The target is the antirestriction protein ArdA from Lentzea, or possibly one domain of it.

Target sequence: MGASGWIRYAEYDPDPVVVLNALHAQELAGGEYHWAEPGVPRPASVQELQELYGVHECLPLECTHSVLDIFDIHYGAADVAWAMRPLDEATIQEKFGTLTPTREQFDAVYEADELFCERASGCFTTLYVDGVPATTAVWGVTGD

Starting nanobody, numbered sequentially along the chain: EVQLVESGGGLVQAGGSLRLSCVASGITISYKPMAWYRQPPGNERDWVATIRGRDAAYADSVKGRFTVSRDNAKNTLYLQMNSLEPEDTATYYCWDLLNRIWGQGTLVTVSS

Predicted structure:
């Protein structure tokens, strides 16, 4: 039984802000995130989403249950609300048996529900092809 | 042109209280995710608290002692700090998560 959650993948970039921005753009274009504000159209851009937060008191109470709920990167070991953190090396070695996990190795562990993040936060890690960074996986856990 | 300006820091005895302010100009912070961080001398910035709309989250080390709030009409973020300990000594920064803008910081020194 897998946990309720969301996961997205983007091309690797050494700057996780670039990764997060790419995932936000993808999510907005896809339109599949939770949107519980009747009468408020889905935003067309990150800027438009940010403007809606400034106008609509109720939007922060109705999370999108997606990468759009992540606004920042936190490099510590603790989960920080509305931020994503990288998995540390100890966790990567323990869960995947290597410091350079492939997409397949990652998927096996993720599908087994072994990669926990606190509700309202996210996690990310780099995935490799032949030892070369290729993809960033970003995920979060929602309550249902 | 866009600025976050913290104030309210100073020297305080252990067990005392301070309220920090962060006034935003050039951007509106109403209901948006905003945070406080602190940087103890010689250390990295540590997360303190985040407010998003009316919800707030806190680092374990400050829960029950610190309260983040804001006044949307004044475009101002607050951090009420009670029961201060010497370990709370740091420069405190406000952070706009969406625009990725730091304030200049305000120093809090808690003497024993």
């Amino acid at each position: 039984m897998g946990a309720s959650g969301w996961i997205r993948y983007a091309e690797y970039d050494p700057d996780p802000v670039v990764v997060l921005n790419a995932l936000h753009a993808q999510e907005l274009a896809g339109g599949e995130y939770h949107w519980a504000e009747p009468g408020v159209p889905r935003p067309a851009s990150v800027q438009e989403l940010q403007e809606l937060y400034g106008v609509h008191e109720c939007l922060p109470l109705e999370c999108t249950h997606s990468v759009l709920d992540i606004f920042d990167i936190h490099y510590g070991a603790a989960d920080v609300a509305w931020a994503m953190r990288p998995l540390d090396e100890a966790t990567i070695q323990e869960k995947f048996g290597t410091l350079t996990p492939t997409r397949e190795q990652f998927d096996a562990v993720y599908e087994a529900d072994e990669l926990f993040c606190e509700r309202a936060s996210g996690c990310f890690t780099t995935l490799y092809v032949d030892g070369v960074p290729a993809t960033t996986a970003v995920w979060g856990v929602t309550g249902d | 042109e866009v600025q976050l300006v913290e104030s309210g820091g100073g020297l305080v005895q252990a067990g005392g209280s301070l309220r920090l302010s962060c006034v935003a100009s050039g951007i509106t912070i109403s209901y948006k995710p905003m945070a406080w961080y602190r940087q103890p001398p010689g250390n990295e910035r540590d997360w303190v608290a985040t407010i998003r709309g009316r919800d707030a989250a806190y680092a374990d080390s400050v829960k029950g002692r610190f309260t983040v709030s804001r006044d949307n009409a004044k475009n101002t973020l607050y951090l009420q700090m009670n029961s201060l300990e010497p370990e709370d000594t740091a420069t405190y920064y406000c952070w706009d998560l969406l625009n990725r803008i730091w304030g200049q910081g305000t120093l809090v020194t808690v003497s024993s």

Every structure and outcome here is a computed prediction, and none has been tested by experiment.

## Mutant 1: positions 32, 53 and 97

Suppose the budget covers only mutants predicted to bind better. Does a nanobody with arginine in place of Lys32, arginine in place of Gly53 and histidine in place of Leu97 qualify? It doesn't; predicted binding falls sharply.

In the starting nanobody, Lys32 of CDR1 rests on the target's Tyr53 and Gly54, Gly53 of CDR2 grazes the target's Pro60, and Leu97 of CDR3 lies against the target's Phe71 and Asp72. The mutant cannot be placed reliably on the target. Crowding at position 53 or a more polar neighbour for Phe71 could be responsible, but the mutations cannot be separated. The starting design remains the running best.

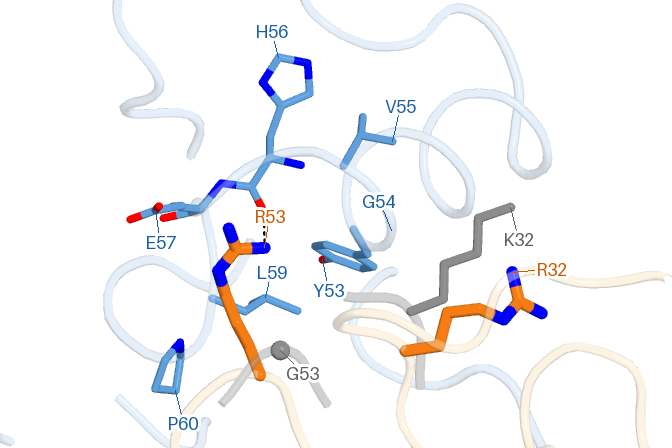
Arginine in place of the nanobody's Gly53 and Lys32, near the target's Tyr53, Gly54 and Pro60, with old side chains gray, new ones orange and target residues blue. Each close-up shows one of several predicted models, with close polar atoms joined by dashes; some don't hold up in repeat predictions, and the text doesn't count them.

## Mutant 2: positions 50, 97 and 98

Should glutamate in place of Thr50, isoleucine in place of Leu97 and asparagine in place of Leu98 go into an affinity-maturation round together? No; they seem to undermine predicted binding severely.

The nanobody's Thr50, in CDR2, touches the target's Trp82. Both CDR3 leucines meet the target's Phe71, and Leu98 also contacts the target's Gln50, with a backbone hydrogen bond. No trustworthy complex emerges for the mutant. Charged and polar groups beside aromatic rings may be costly, as may isoleucine's different branching. All three mutations are dropped.

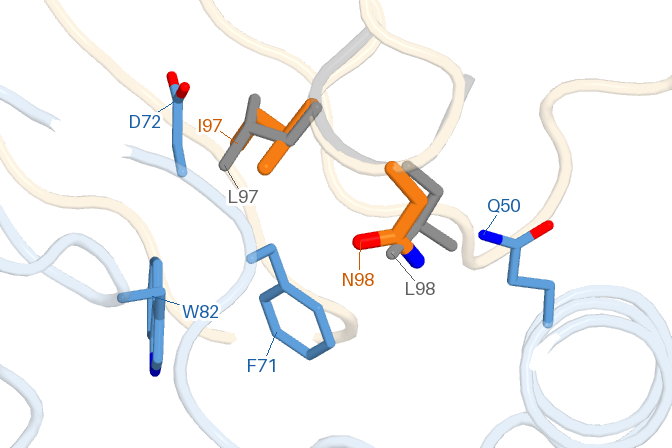
Asparagine in place of Leu98 and isoleucine in place of Leu97, laid onto the earlier design's pose beside the target's Gln50, Phe71 and Asp72.

## Mutant 3: positions 32, 97 and 98

Is a mutant with tyrosine in place of Lys32, phenylalanine in place of Leu97 and valine in place of Leu98 expected to have higher or lower affinity? It is expected to be much lower.

The original residues cover the target's Gln50, Tyr53, Gly54, Phe71 and Asp72, while the mutant's position is too uncertain to give contacts. Positions 97 and 98 stay hydrophobic, but one grows and the other shrinks, which may spoil the fit around Phe71. The new ring at 32 could equally be at fault. The running best is unchanged.

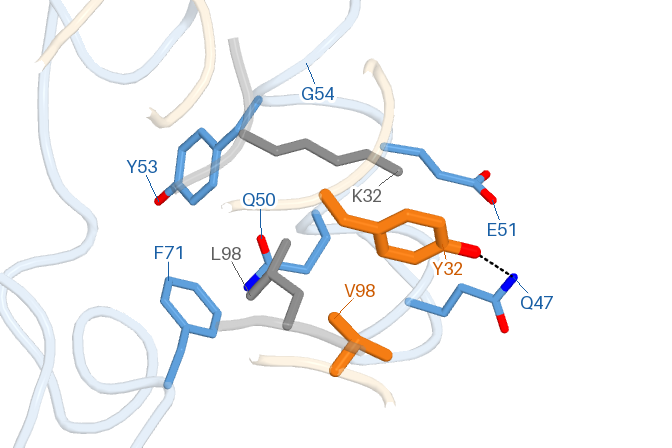
Valine in place of Leu98 and tyrosine in place of Lys32, with the target's Gln50, Tyr53, Gly54 and Phe71.

## Mutant 4: position 100

Is histidine in place of Arg100 a gain, a loss or neutral for predicted binding? A large loss.

Arg100, in CDR3, forms a salt bridge with the target's Asp72, hydrogen-bonds to the backbone of Phe71 and touches Val17. Histidine is shorter and mostly uncharged, and with it the model finds no convincing binding arrangement. The starting interface, at least, appears to lean on arginine's contacts, and the mutation is set aside.

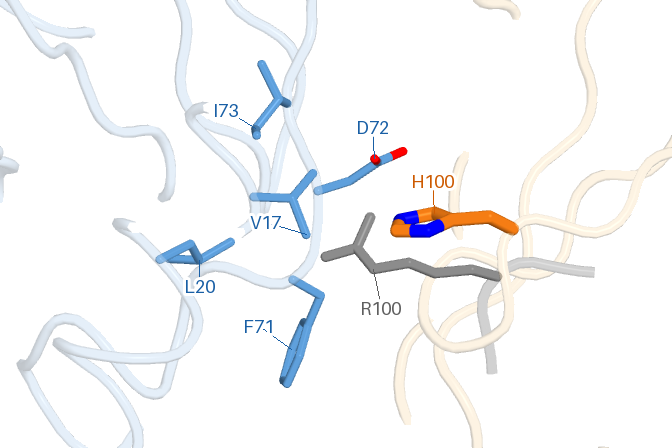
Histidine in place of Arg100, near the target's Val17, Phe71 and Asp72.

## Mutant 5: position 97

If only predicted improvements are worth paying for, does tyrosine in place of Leu97 make the cut? It doesn't; modelled binding drops steeply.

Leucine fits against the target's Phe71 and Asp72, whereas the tyrosine mutant has no dependable placement. This time a change at 97 stands alone. The site plausibly suits a compact aliphatic side chain better than a rigid ring, which also fits the earlier histidine and phenylalanine mutants. Leu97 stays.

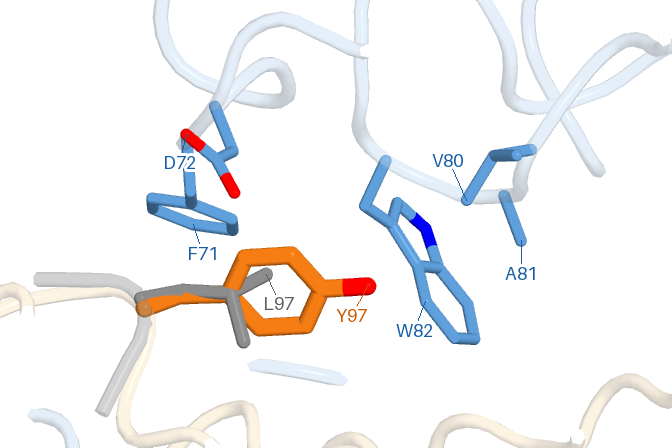
Tyrosine in place of Leu97, with the target's Phe71, Asp72 and Trp82.

## Mutant 6: position 53

Does tyrosine in place of Gly53 belong in a maturation round? No; it seems to weaken predicted binding.

Glycine only skims the target's Pro60. Tyrosine reaches the target's Glu57 and Cys58 and hydrogen-bonds to the Glu57 backbone, while the nanobody's Tyr37 gains a hydrogen bond to the target's Asp72. These added contacts don't explain the decline. Perhaps CDR2 needs glycine's small size or backbone freedom, and the running best keeps it.

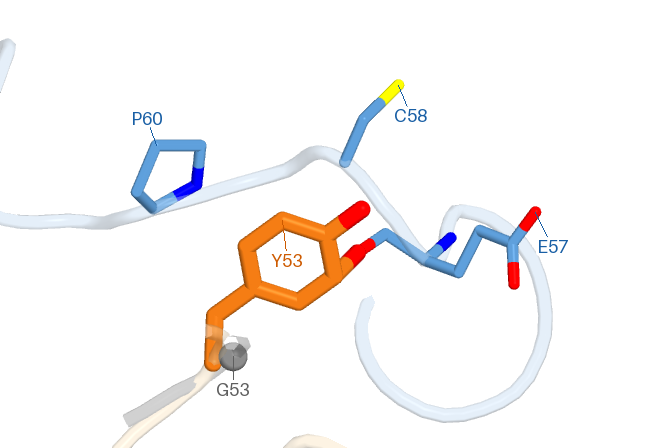
Tyrosine in place of Gly53, beside the target's Glu57, Cys58 and Pro60.

## Mutant 7: position 100

Is lysine in place of Arg100 expected to enhance or reduce affinity? It is expected to reduce it greatly.

Lysine keeps the positive charge, yet the complex can no longer be modelled with confidence. Arginine's broad guanidinium group can engage the target's Asp72 and the Phe71 backbone together, which lysine's amine may struggle to do. Charge alone seems insufficient here, and Arg100 is retained.

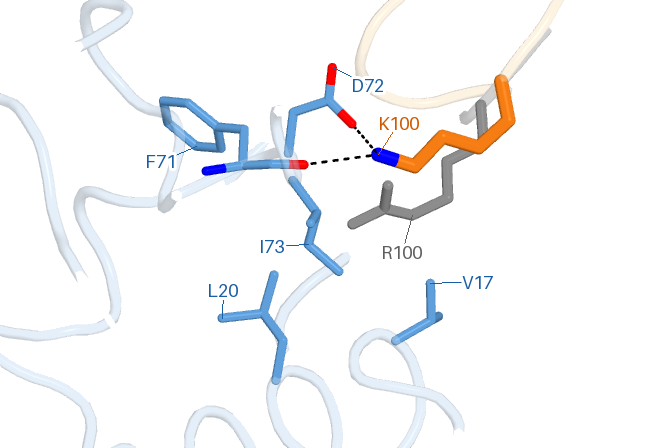
Lysine in place of Arg100, near the target's Val17, Phe71 and Asp72.

## Mutant 8: positions 31, 53 and 57

Do asparagine in place of Tyr31, asparagine in place of Gly53 and valine in place of Ala57 amount to a predicted gain, a loss or neither? A heavy loss.

The nanobody's Tyr31, in CDR1, leans on the target's Glu57, while its Gly53 and Ala57 only brush the target's Pro60 and Ala81, respectively. The mutant yields no credible complex. It removes a ring and enlarges two small CDR2 residues, and any of these changes could matter. None is kept.

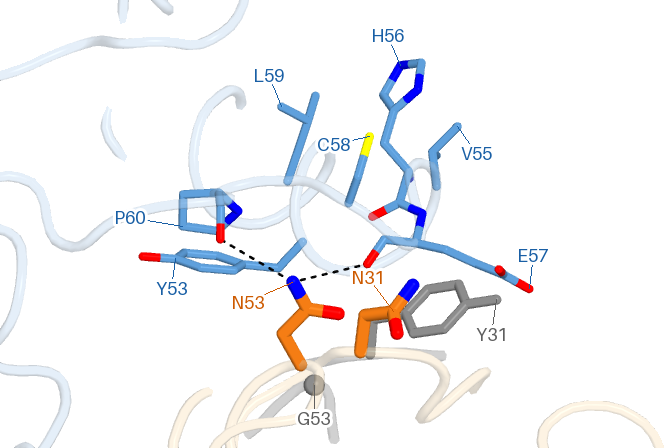
Asparagine in place of both Tyr31 and Gly53, with the target's Tyr53, Glu57 and Pro60.

## Mutant 9: positions 52, 57 and 98

On a budget reserved for better predicted binders, do phenylalanine in place of Arg52, glutamate in place of Ala57 and phenylalanine in place of Leu98 qualify as a set? They don't; computed binding goes far down.

Arg52, in CDR2, makes a salt bridge with the target's Asp69, hydrogen-bonds to its Tyr53, and lies against that residue, Pro60, Phe71 and Trp82. The mutant's placement is unresolved. A rigid ring may fit poorly at 52, or a new negative charge may be unwelcome near the target's Ala81. The result cannot judge phenylalanine at 98 separately. The starting design still leads.

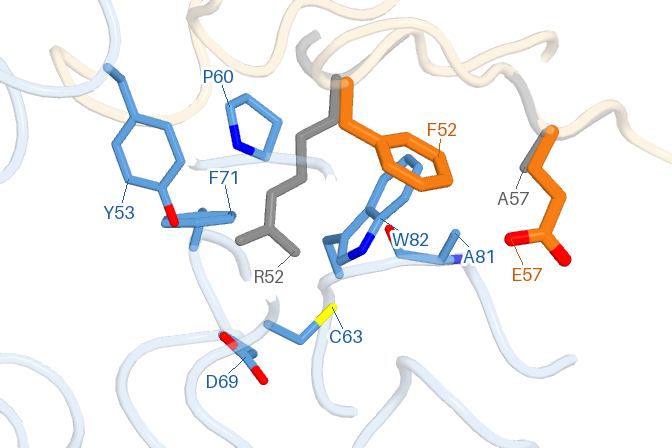
Phenylalanine in place of Arg52 and glutamate in place of Ala57, laid onto the earlier design's pose near the target's Asp69, Phe71, Ala81 and Trp82.

## Mutant 10: position 55

Should glutamate in place of Asp55 go forward for affinity maturation? Yes; it seems to boost predicted binding.

This CDR2 residue sits against the target's Trp82 both before and after, so the contacts offer no clear explanation. The extra methylene might cover the indole ring better, or hold the charge farther from it. This mutant becomes the running best.

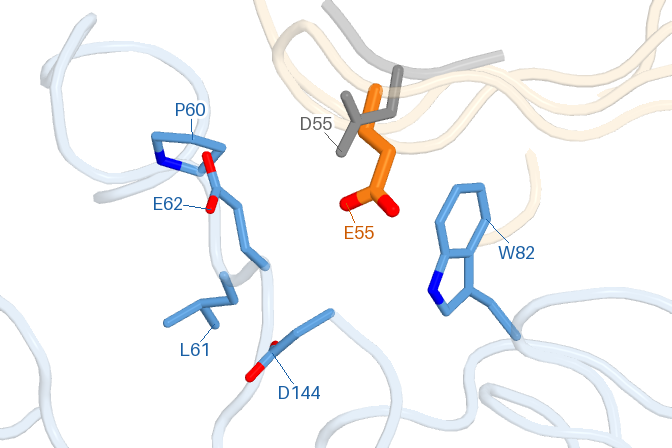
Glutamate in place of Asp55, with the target's Leu61, Trp82 and Asp144.

## Mutant 11: positions 52, 55 and 98

Are asparagine in place of Arg52, valine in place of Glu55 and phenylalanine in place of Leu98 together expected to raise or lower affinity? They are expected to raise it.

Asn52 keeps contact with the target's Trp82 but gives up arginine's contact with Phe71 and its salt bridge to Asp69. Val55 stays on Trp82, and Phe98 meets the same target residues that leucine does in the running best: Gln50, Tyr53 and Phe71. Elsewhere, the nanobody's Arg54 loses its packing against the target's Glu57, and Arg100 loses touch with the target's Val17.

The improvement thus comes with fewer contacts. An uncharged residue on Trp82 and a ring among the target's aromatics are both plausible benefits, though neither is isolated. The Asp69 salt bridge is evidently dispensable in this combination. All three mutations enter the running best.

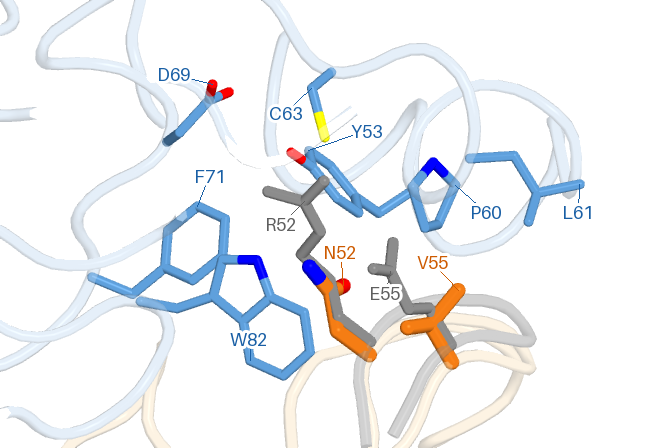
Asparagine in place of Arg52 and valine in place of Glu55, near the target's Asp69, Phe71 and Trp82.

## Mutant 12: position 31

Would you label phenylalanine in place of Tyr31 a gain, a loss or neutral for predicted binding? Roughly neutral.

Either ring rests on the target's Glu57, suggesting that the hydroxyl contributes little. With no clear advantage to the change, the running best keeps Tyr31.

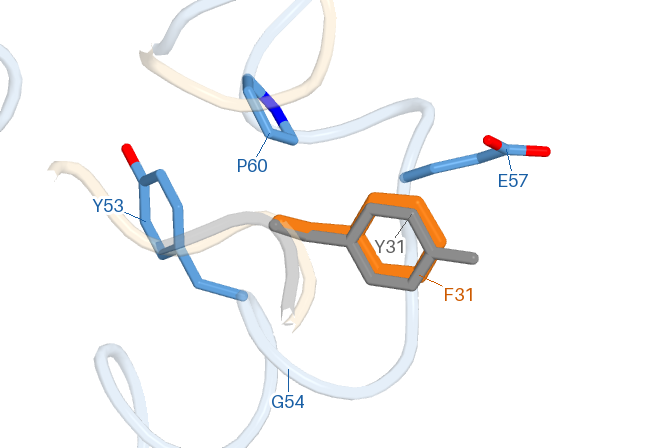
Phenylalanine in place of Tyr31, beside the target's Tyr53, Gly54 and Glu57.

## Mutant 13: positions 32, 55 and 100

With funds only for predicted improvements, does the combination of arginine in place of Lys32, histidine in place of Val55 and histidine in place of Arg100 earn a place? It does; predicted binding goes up.

Where valine touches only the target's Trp82, His55 also reaches Leu61 and Asp144 and hydrogen-bonds to the Leu61 backbone. Arg32 leaves the target's Tyr53 and Gly54 and just grazes Gln50. His100 trades the salt bridge with the target's Asp72 for a hydrogen bond to the Phe71 backbone. The nanobody's Tyr31 picks up the target's Val55, while Leu97 loses Asp72.

His55 is a tempting explanation, since its ring can both pack and hydrogen-bond, but it is not tested alone. Histidine at 100, so damaging in the starting design, is tolerated here, perhaps because the remodelled interface depends less on the salt bridge. This mutant becomes the running best.

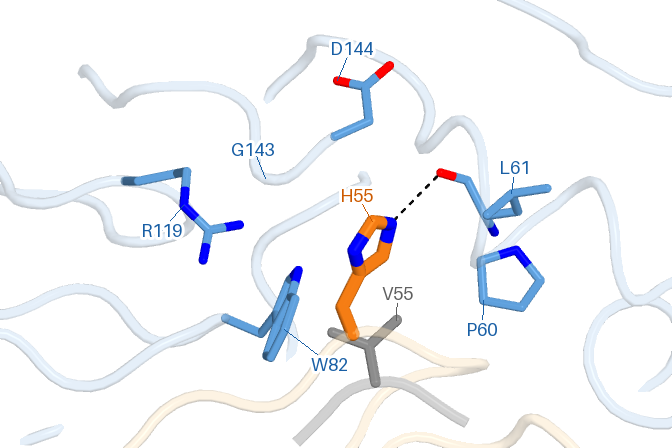
Histidine in place of Val55, with the target's Leu61, Trp82 and Asp144.

## Mutant 14: position 98

Is tyrosine in place of Phe98 one to take into maturation? No; it seems to damage predicted binding badly.

Phe98 nestles against the target's Gln50, Tyr53 and Phe71. Adding just a hydroxyl leaves the model unable to settle on a complex. That group may clash, or be buried without a hydrogen-bond partner. The running best keeps Phe98.

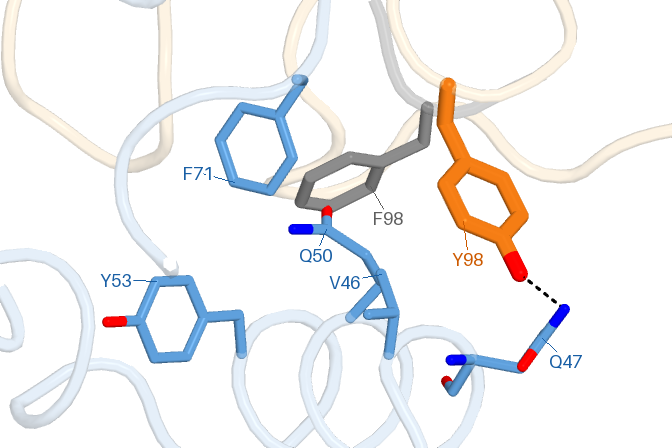
Tyrosine in place of Phe98, near the target's Gln50, Tyr53 and Phe71.

## Mutant 15: position 98

Is asparagine in place of Phe98 expected to strengthen or weaken binding? It is expected to weaken it greatly.

A small polar amide cannot supply the nonpolar surface that phenylalanine presents to the target's Tyr53 and Phe71, which may be why no reliable complex forms in the model. Together with the tyrosine result, this suggests a snug hydrophobic site. Phe98 stays.

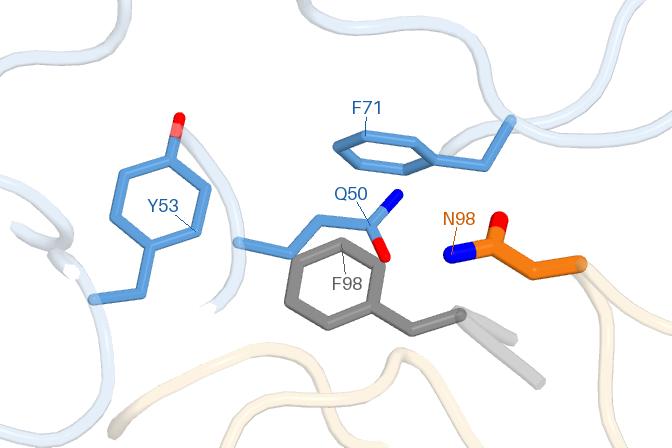
Asparagine in place of Phe98, with the target's Gln50, Tyr53 and Phe71.

## What the predictions favor

The best design overall is mutant 13, which differs from the start by Arg32, Asn52, His55, Phe98 and His100. It has a confidently modelled interface and is predicted to bind far better than the starting nanobody.

Final sequence: EVQLVESGGGLVQAGGSLRLSCVASGITISYRPMAWYRQPPGNERDWVATINGRHAAYADSVKGRFTVSRDNAKNTLYLQMNSLEPEDTATYYCWDLFNHIWGQGTLVTVSS

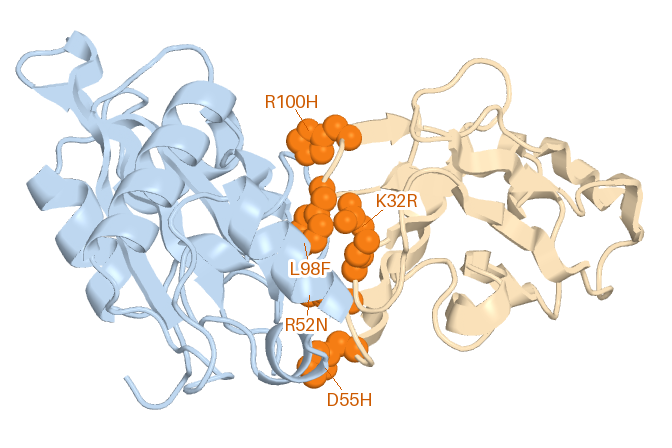
The whole final complex, with the target pale blue, the nanobody pale orange and the side chains that differ from the start as orange spheres.

The predictions favor a close hydrophobic fit around the target's Phe71, provided by the nanobody's Pro33, Leu97 and Phe98, with Phe98 extending onto the helical Gln50 and Tyr53. Leucine at 97 and phenylalanine or leucine at 98 suit this patch. Beside it, the nanobody's Trp95 hydrogen-bonds to the target's Asp72, and His100 to the Phe71 backbone.

The target's Trp82 anchors a second patch, where the best design places uncharged Thr50, Asn52 and His55, the last also reaching the target's Leu61 and Asp144. Framework Trp47 covers the target's neighbouring Val80 and Ala81. The target's Glu57 takes an aromatic ring from position 31, either tyrosine or phenylalanine, and a salt bridge from the nanobody's Arg54.

The predictions argue against tyrosine at 97, polar groups at 98 and replacing the nanobody's Gly53. They also urge caution at 100, where arginine gives way successfully only alongside other changes. Extra contacts alone are a poor guide, and each side chain is best judged in the design that carries it.